The starting design was a helical minibinder of 71 residues, modelled with its third and fourth helices lying against a bacterial glutaredoxin domain-containing protein. All structures and binding effects described here were computed, and none was measured.

Target sequence: MAETAILYRMVLPDHTCPFGVRAKAMLESAGFDVDDRILRTRDEVEALEQQLGVETTPQIFIDGERIGGSDALERYLASVG

Starting binder: QYTEELFAGISEEEQEKYYQVLLEIVKNNPNPDLDKVEHELYYIFQEEYGLSERKAFAAALRAVELYRANQ

Folding the sequences together gives this model.
Amino acid sequence: MAETAILYRMVLPDHTCPFGVRAKAMLESAGFDVDDRILRTRDEVEALEQQLGVETTPQIFIDGERIGGSDALERYLASVG
Amino acid sequence: QYTEELFAGISEEEQEKYYQVLLEIVKNNPNPDLDKVEHELYYIFQEEYGLSERKAFAAALRAVELYRANQ
Repeated sequence: MAETAILYRMVLPDHTCPFGVRAKAMLESAGFDVDDRILRTRDEVEALEQQLGVETTPQIFIDGERIGGSDALERYLASVG
Repeated sequence: QYTEELFAGISEEEQEKYYQVLLEIVKNNPNPDLDKVEHELYYIFQEEYGLSERKAFAAALRAVELYRANQ
């Protein structure tokens, strides 16, 4: 079976983060099963960002290692391909 | 590549303009976080340039792509 990637991404009632949507699509295209962890409020987004020491979402983990955001993921996938 | 379709609505002149906006943002940051820059551009392009959300997203991605190509 495909590896699992953990994806934290923002989906607010009036806005879905396009960087998170793209990150999910990139992971699926690379053959990952995506554990899609949706943050539904600004408080949840801020809490995740504070916990991880980051300023943006999405945030991706593969095999327990934090890859980073959507730009970092794109570079990671290019390097392993 | 799919990136060509993503950028289809952005002329070469517009791409250069958006790239220059990126350069201004990172001029005082010797090691810029491109995820953060990409997000900043997405909002700047909507708020200050009046681009649609879709075009602002494409413009931000393209500007970062150009930056990486010139490193």

From the binder's third helix, D35 hydrogen-bonded to the backbone of target S70 and D71, H39 to the backbone of target T57, and K36 formed a salt bridge with target E55. Binder E38, H39, Y42 and F57 gathered around target F19. On the fourth helix, F57 and L61 lay against target R22, while R68 paired with target D71 and E74. Each step changed the parent sequence, meaning the best design up to that point.

## Step 1: D35L/Y43I

D35L/Y43I was predicted to bind far worse and was dropped. The variant had no reliable placement on the target. Binder D35 had sat where target S70 and D71 begin a helix, a natural place for a carboxylate to accept backbone hydrogen bonds, which a leucine side chain cannot do. Binder Y43 had only grazed target H15, so D35L was the likelier cause, though it was not isolated.

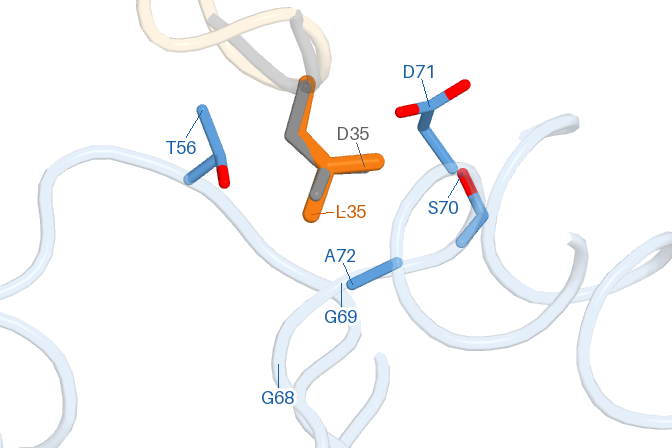
D35L laid onto the parent's pose, with the old side chain gray, the new one orange, and target T56, G68, G69, S70, D71 and A72 blue. Here and below, any dashes link polar atoms that lie close in one sampled model; the text counts only contacts that most of the models share.

## Step 2: K36G/F57V

The pair K36G/F57V was predicted to be very harmful, leaving no dependable complex to inspect. Glycine would forfeit the salt bridge to target E55 and might loosen the binder's third helix. Valine would cover less of target P18, F19 and R22 than the phenyl ring had. Either loss could have been enough.

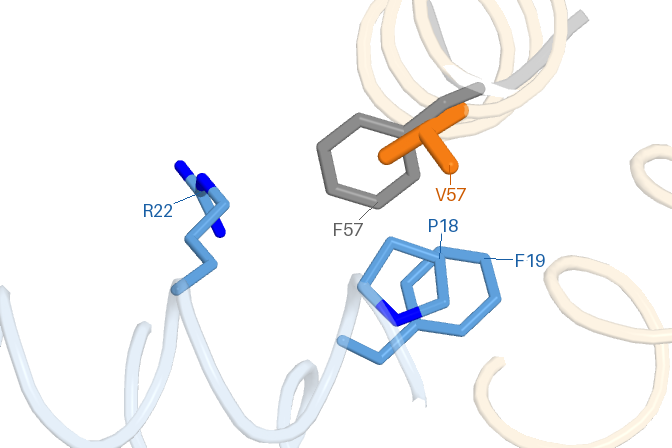
F57V beside target P18, F19 and R22.

## Step 3: Y2E/L34K/D35A/E38M

With Y2E/L34K/D35A/E38M, the design was predicted to bind much worse, and its position became uncertain. Binder Y2 and L34 had been marginal contacts, with target R22 and D71 respectively. Removing the two acids might have eased repulsion from target D71, but alanine could not replace the hydrogen bonds of binder D35, and E38M altered a neighbour of target F19.

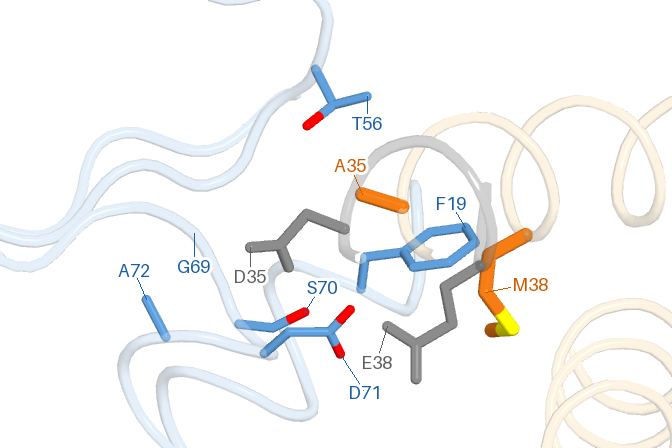
D35A and E38M near target F19, T56, S70 and D71.

## Step 4: F57H

On its own, F57H was predicted to bind worse, so the starting design remained the parent sequence. Histidine is flat like phenylalanine but smaller and more polar, and in this background it may have held target P18, F19 and R22 less well. No trustworthy pose was available to check that.

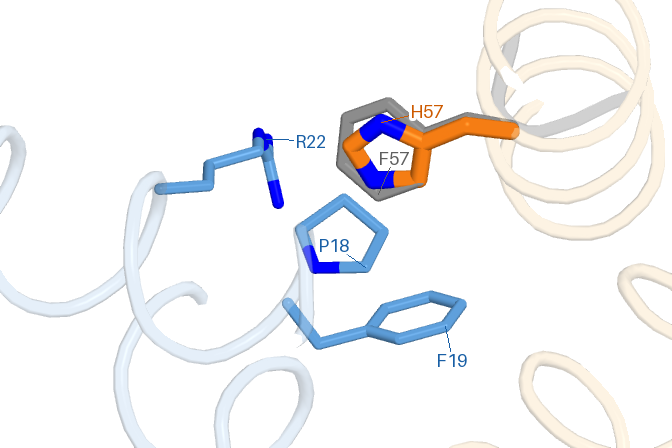
F57H facing target P18, F19 and R22.

## Step 5: L34K/N70R

L34K/N70R was predicted to be helpful, and both changes were carried forward. Where leucine on the third helix had just brushed target D71, lysine now rested against it. Binder D35 and E38 no longer brought their charges close to that aspartate, and D35 shifted its packing from target G69 to S70. A positive charge plausibly suited this crowd of acids. Binder position 70 made no lasting contact before or after, although an indirect contribution remained possible.

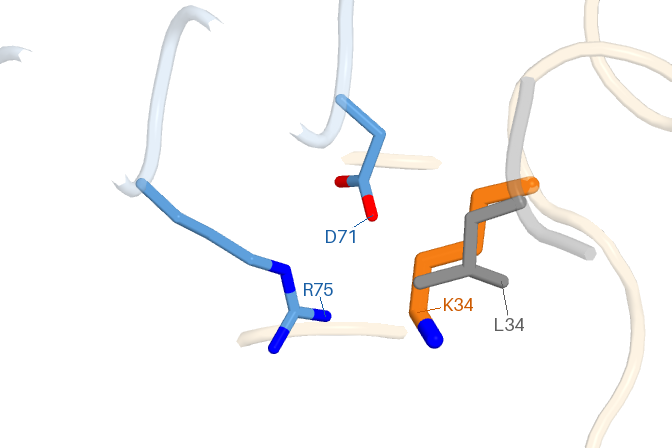
L34K with target D71 and R75.

## Step 6: Y42F/V64A

The Y42F/V64A variant was predicted to bind better and became the parent sequence. Without its hydroxyl, the ring at binder position 42 gave up target H15 but stayed on P18 and F19, a nonpolar surface suited to phenylalanine. Position 64, on the fourth helix, had no regular partner on the target either way. Target E74 also traded its salt bridge from binder R68 to K34, while R68 came near the like charge of target R75. The gain could not be assigned to either change alone.

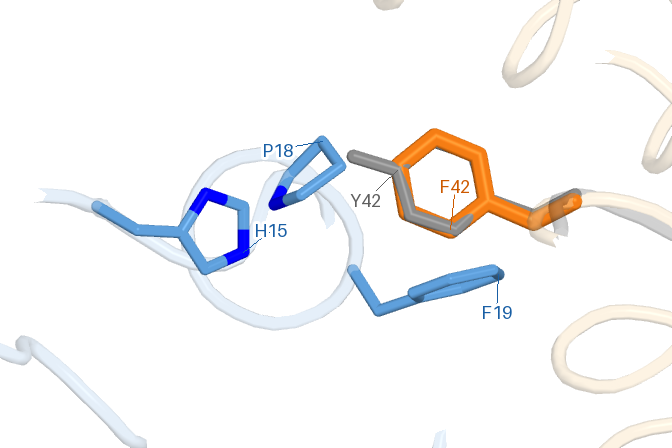
Y42F next to target H15, P18 and F19.

## Step 7: K36Y/E53D/F57N/L61P

Together, K36Y/E53D/F57N/L61P were predicted to be severely harmful. No clear binding mode emerged, and each change offered a possible reason. Tyrosine removed the charge that had paired with target E55, aspartate shortened a side chain that had hydrogen-bonded to target H15, and asparagine took a ring away from target P18 and F19. Proline replaced the leucine lying on target R22 and probably distorted the binder's fourth helix.

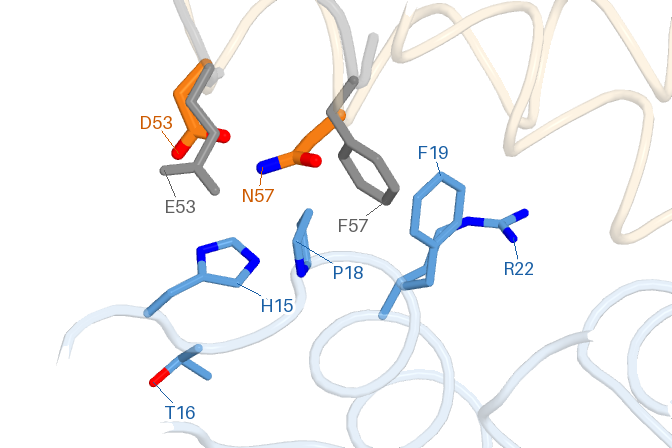
F57N and E53D laid onto the parent's pose, by target H15, T16, P18, F19 and R22.

## Step 8: D35H/L61I

D35H/L61I was predicted to bind far worse and could not be placed with any certainty. A bulkier, mostly neutral histidine seemed a poor substitute for the carboxylate at the backbone of target S70 and D71. Isoleucine kept the hydrophobic character facing target R22, though its different branching may have added to the cost.

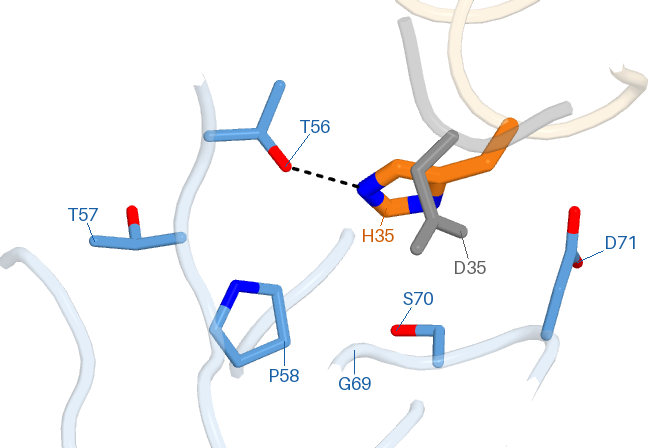
D35H among target T56, T57, P58, G69, S70 and D71.

## Step 9: H39E

The single change H39E was predicted to be harmful and was not kept. From the middle of the third helix, histidine had nestled against target F19 and T56 and hydrogen-bonded to the backbone of T57. Glutamate lost that bond and only skimmed target F19, E55 and T56. The site appeared to favor a ring able to pack and hydrogen-bond at once, and an acid near target E55 may also have been repelled.

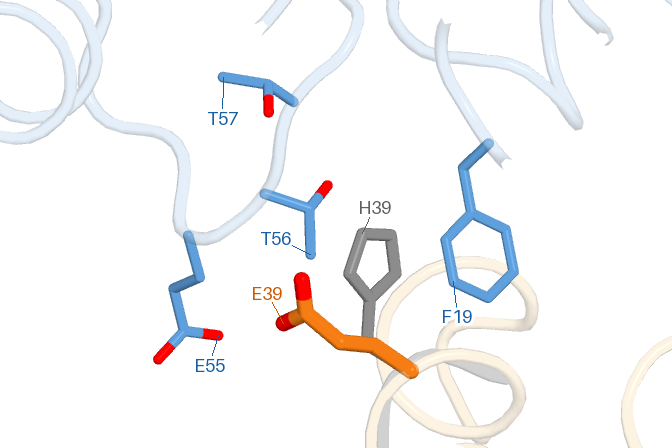
H39E with target F19, E55, T56 and T57.

## Step 10: Y2F/K34H/E53R/F57I

A design carrying Y2F/K34H/E53R/F57I was predicted to bind much worse, with no settled orientation. Y2F preserved a ring where the parent sequence now leaned on target R22. K34H, however, probably weakened the pairing with target E74, E53R reversed the charge beside target H15, and F57I offered target P18 and F19 a branched side chain in place of a flat face.

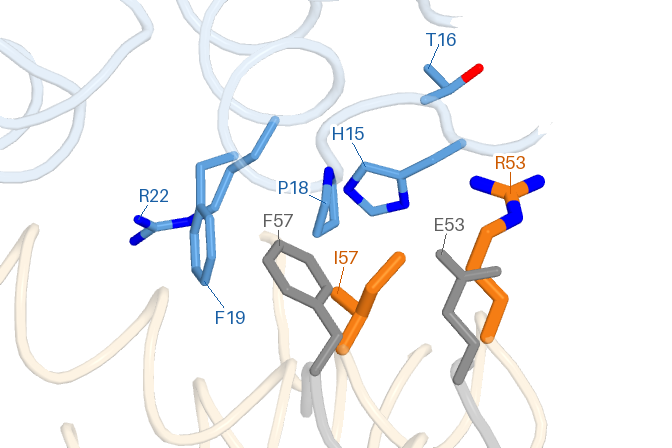
F57I and E53R near target H15, T16, P18, F19 and R22.

## Step 11: A8K/Q15S/Y19R/F57H

A8K/Q15S/Y19R/F57H was predicted to bind better, and all four changes entered the parent sequence. Binder H57 covered target P18, F19 and R22, as phenylalanine had. Binder position 8, in a loop, and positions 15 and 19, on the second helix, had no persistent contact before or after.

The contacts did not explain the gain. Since F57H alone had been unfavorable in step 4, either its effect depended on the surrounding sequence, including the changes kept since then, or its companions outweighed a cost.

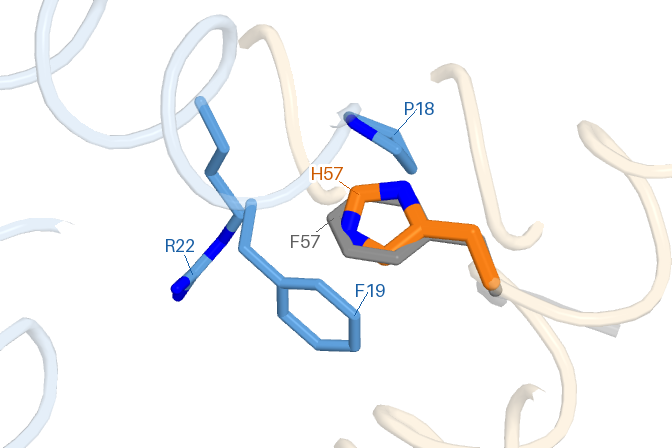
F57H against target P18, F19 and R22.

## Step 12: F42V/R68W

The combination F42V/R68W was predicted to be strongly harmful and gave no credible complex. Valine probably lacked the reach of binder F42 across target P18 and F19. Tryptophan would relieve any repulsion from target R75, but at the price of the salt bridge to target D71. These effects could not be separated.

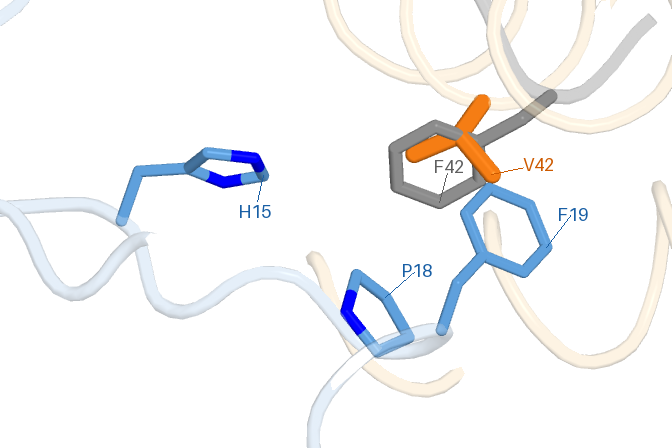
F42V beside target H15, P18 and F19.

## Step 13: T3W/K34R/D35Y/H57I

After T3W/K34R/D35Y/H57I, the binder was predicted to bind far worse, and its placement was unresolved. K34R kept the positive charge near target E74, but D35Y put a large ring where a small acid had met the backbone of target S70 and D71. The hydrogen bond from binder T3 to target R22 was probably lost too, along with the flat contact made by binder H57.

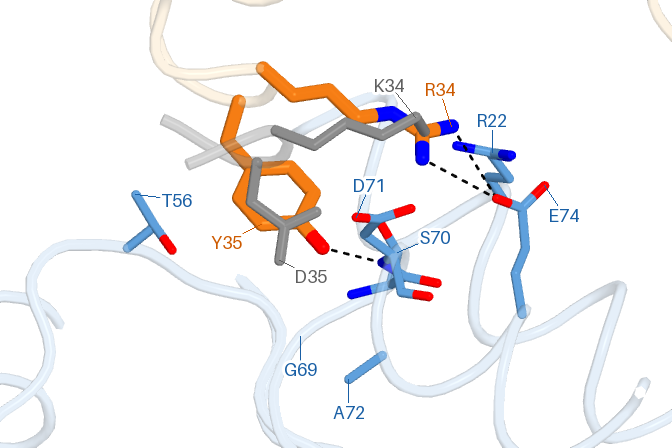
D35Y and K34R with target R22, T56, S70, D71 and E74.

## Step 14: T3Y/H57I

T3Y/H57I was predicted to be very harmful, even with binder D35 intact. Lacking a firm pose, the explanation rested on the old contacts: tyrosine may not have reproduced threonine's bond from the first helix to target R22, and isoleucine may have fitted poorly over target P18 and F19. Valine or isoleucine at binder position 57 had repeatedly accompanied large predicted losses, but always alongside other changes.

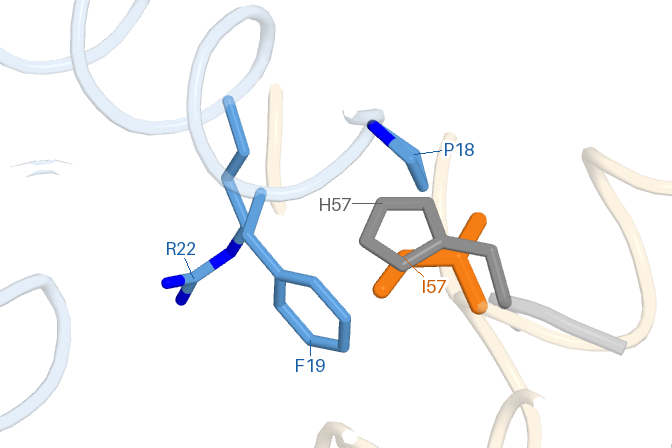
H57I facing target P18, F19 and R22.

## Step 15: Y43E/E53H

The variant Y43E/E53H was predicted to bind much worse and found no convincing seat on the target. E53H replaced the carboxylate that had hydrogen-bonded to target H15. Binder Y43 had no consistent target contact in the parent sequence, but exchanging its ring for an acid could have disturbed the binder's own packing.

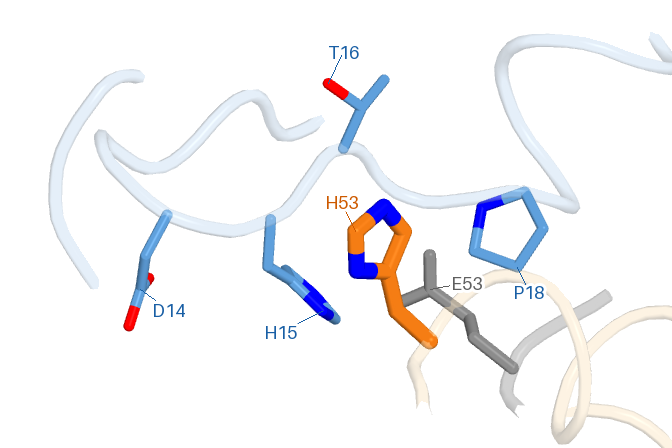
E53H near target D14, H15, T16 and P18.

## Step 16: T3Y/E38G/H39Q/H57F

As a set, T3Y/E38G/H39Q/H57F was predicted to be highly harmful, with no well-defined complex. Phenylalanine had served at binder position 57 before, which pointed to the other changes. E38G and H39Q would thin the packing around target F19, glycine might weaken the third helix, and T3Y put the bond to target R22 at risk.

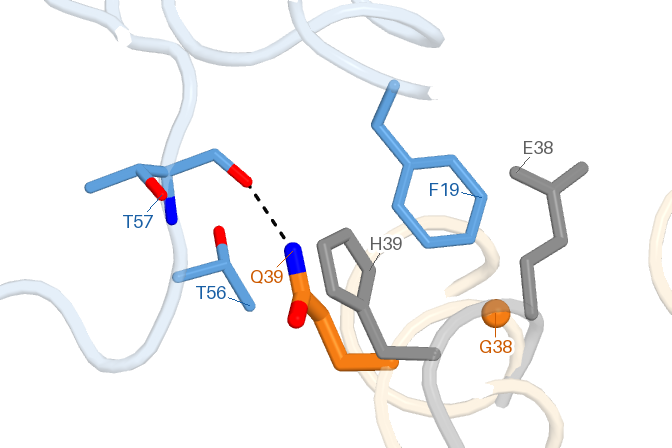
H39Q and E38G with target F19, T56 and T57.

## Step 17: Q1N

Q1N was predicted to be helpful and was kept. It shortened the binder's N-terminal side chain by one methylene group. Neither amide engaged the target in a sustained way, so the contacts offered no explanation.

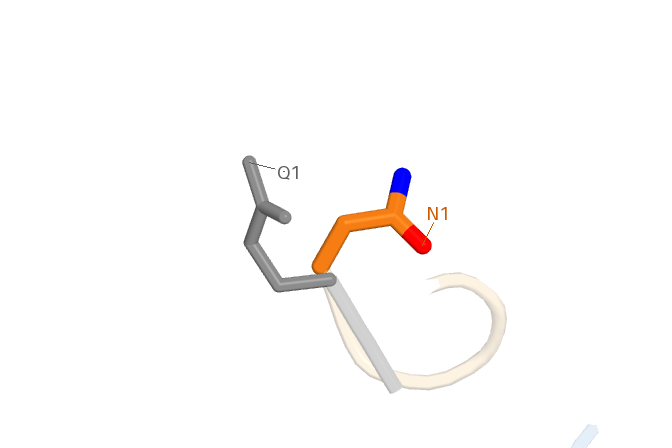
Q1N, with no target residue near enough to be drawn.

## The resulting design

The best design carried Q1N/A8K/Q15S/Y19R/L34K/Y42F/F57H/V64A/N70R. It was predicted to bind far better than the start, with a confidently modelled interface.

Final binder: NYTEELFKGISEEESEKYRQVLLEIVKNNPNPDKDKVEHELFYIFQEEYGLSERKAHAAALRAAELYRARQ

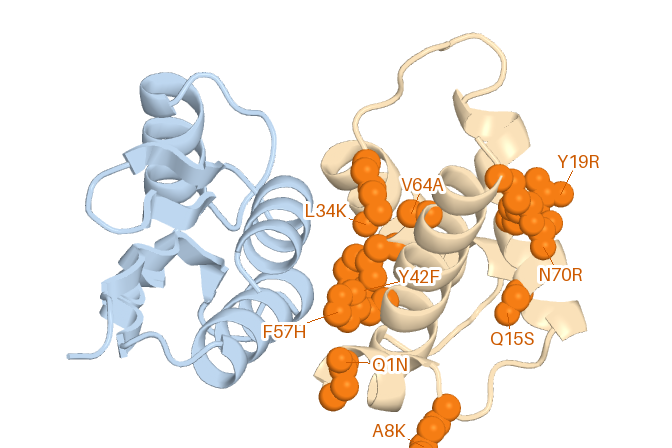
The whole final complex, with the target pale blue, the binder pale orange, and side chains that differ from the start as orange spheres.

## What the predictions favored

On the binder's third helix, the predictions favored a small acid, D35, at the backbone of target S70 and D71, and H39 packed on target F19 and T56 while bonding to the T57 backbone. Target P18 and F19 were best covered by flat rings: phenylalanine or tyrosine at binder position 42, and phenylalanine or, depending on background, histidine at 57. Binder E38 added to the packing on target F19.

Around this centre, the favored design met the target's acids with positive side chains: binder K34 with target E74, K36 with E55, and R68 with D71. Binder E53 supplied a hydrogen bond to target H15, while binder Y2 and L61 packed on target R22 and binder T3 hydrogen-bonded to it.

The predictions argued against replacing binder D35, putting an acid at 39, using branched aliphatic residues at 42 or 57, or introducing glycine or proline into the contact helices. Of these, only the acid at 39 was tried alone, so the other cautions remained inferences from combined changes.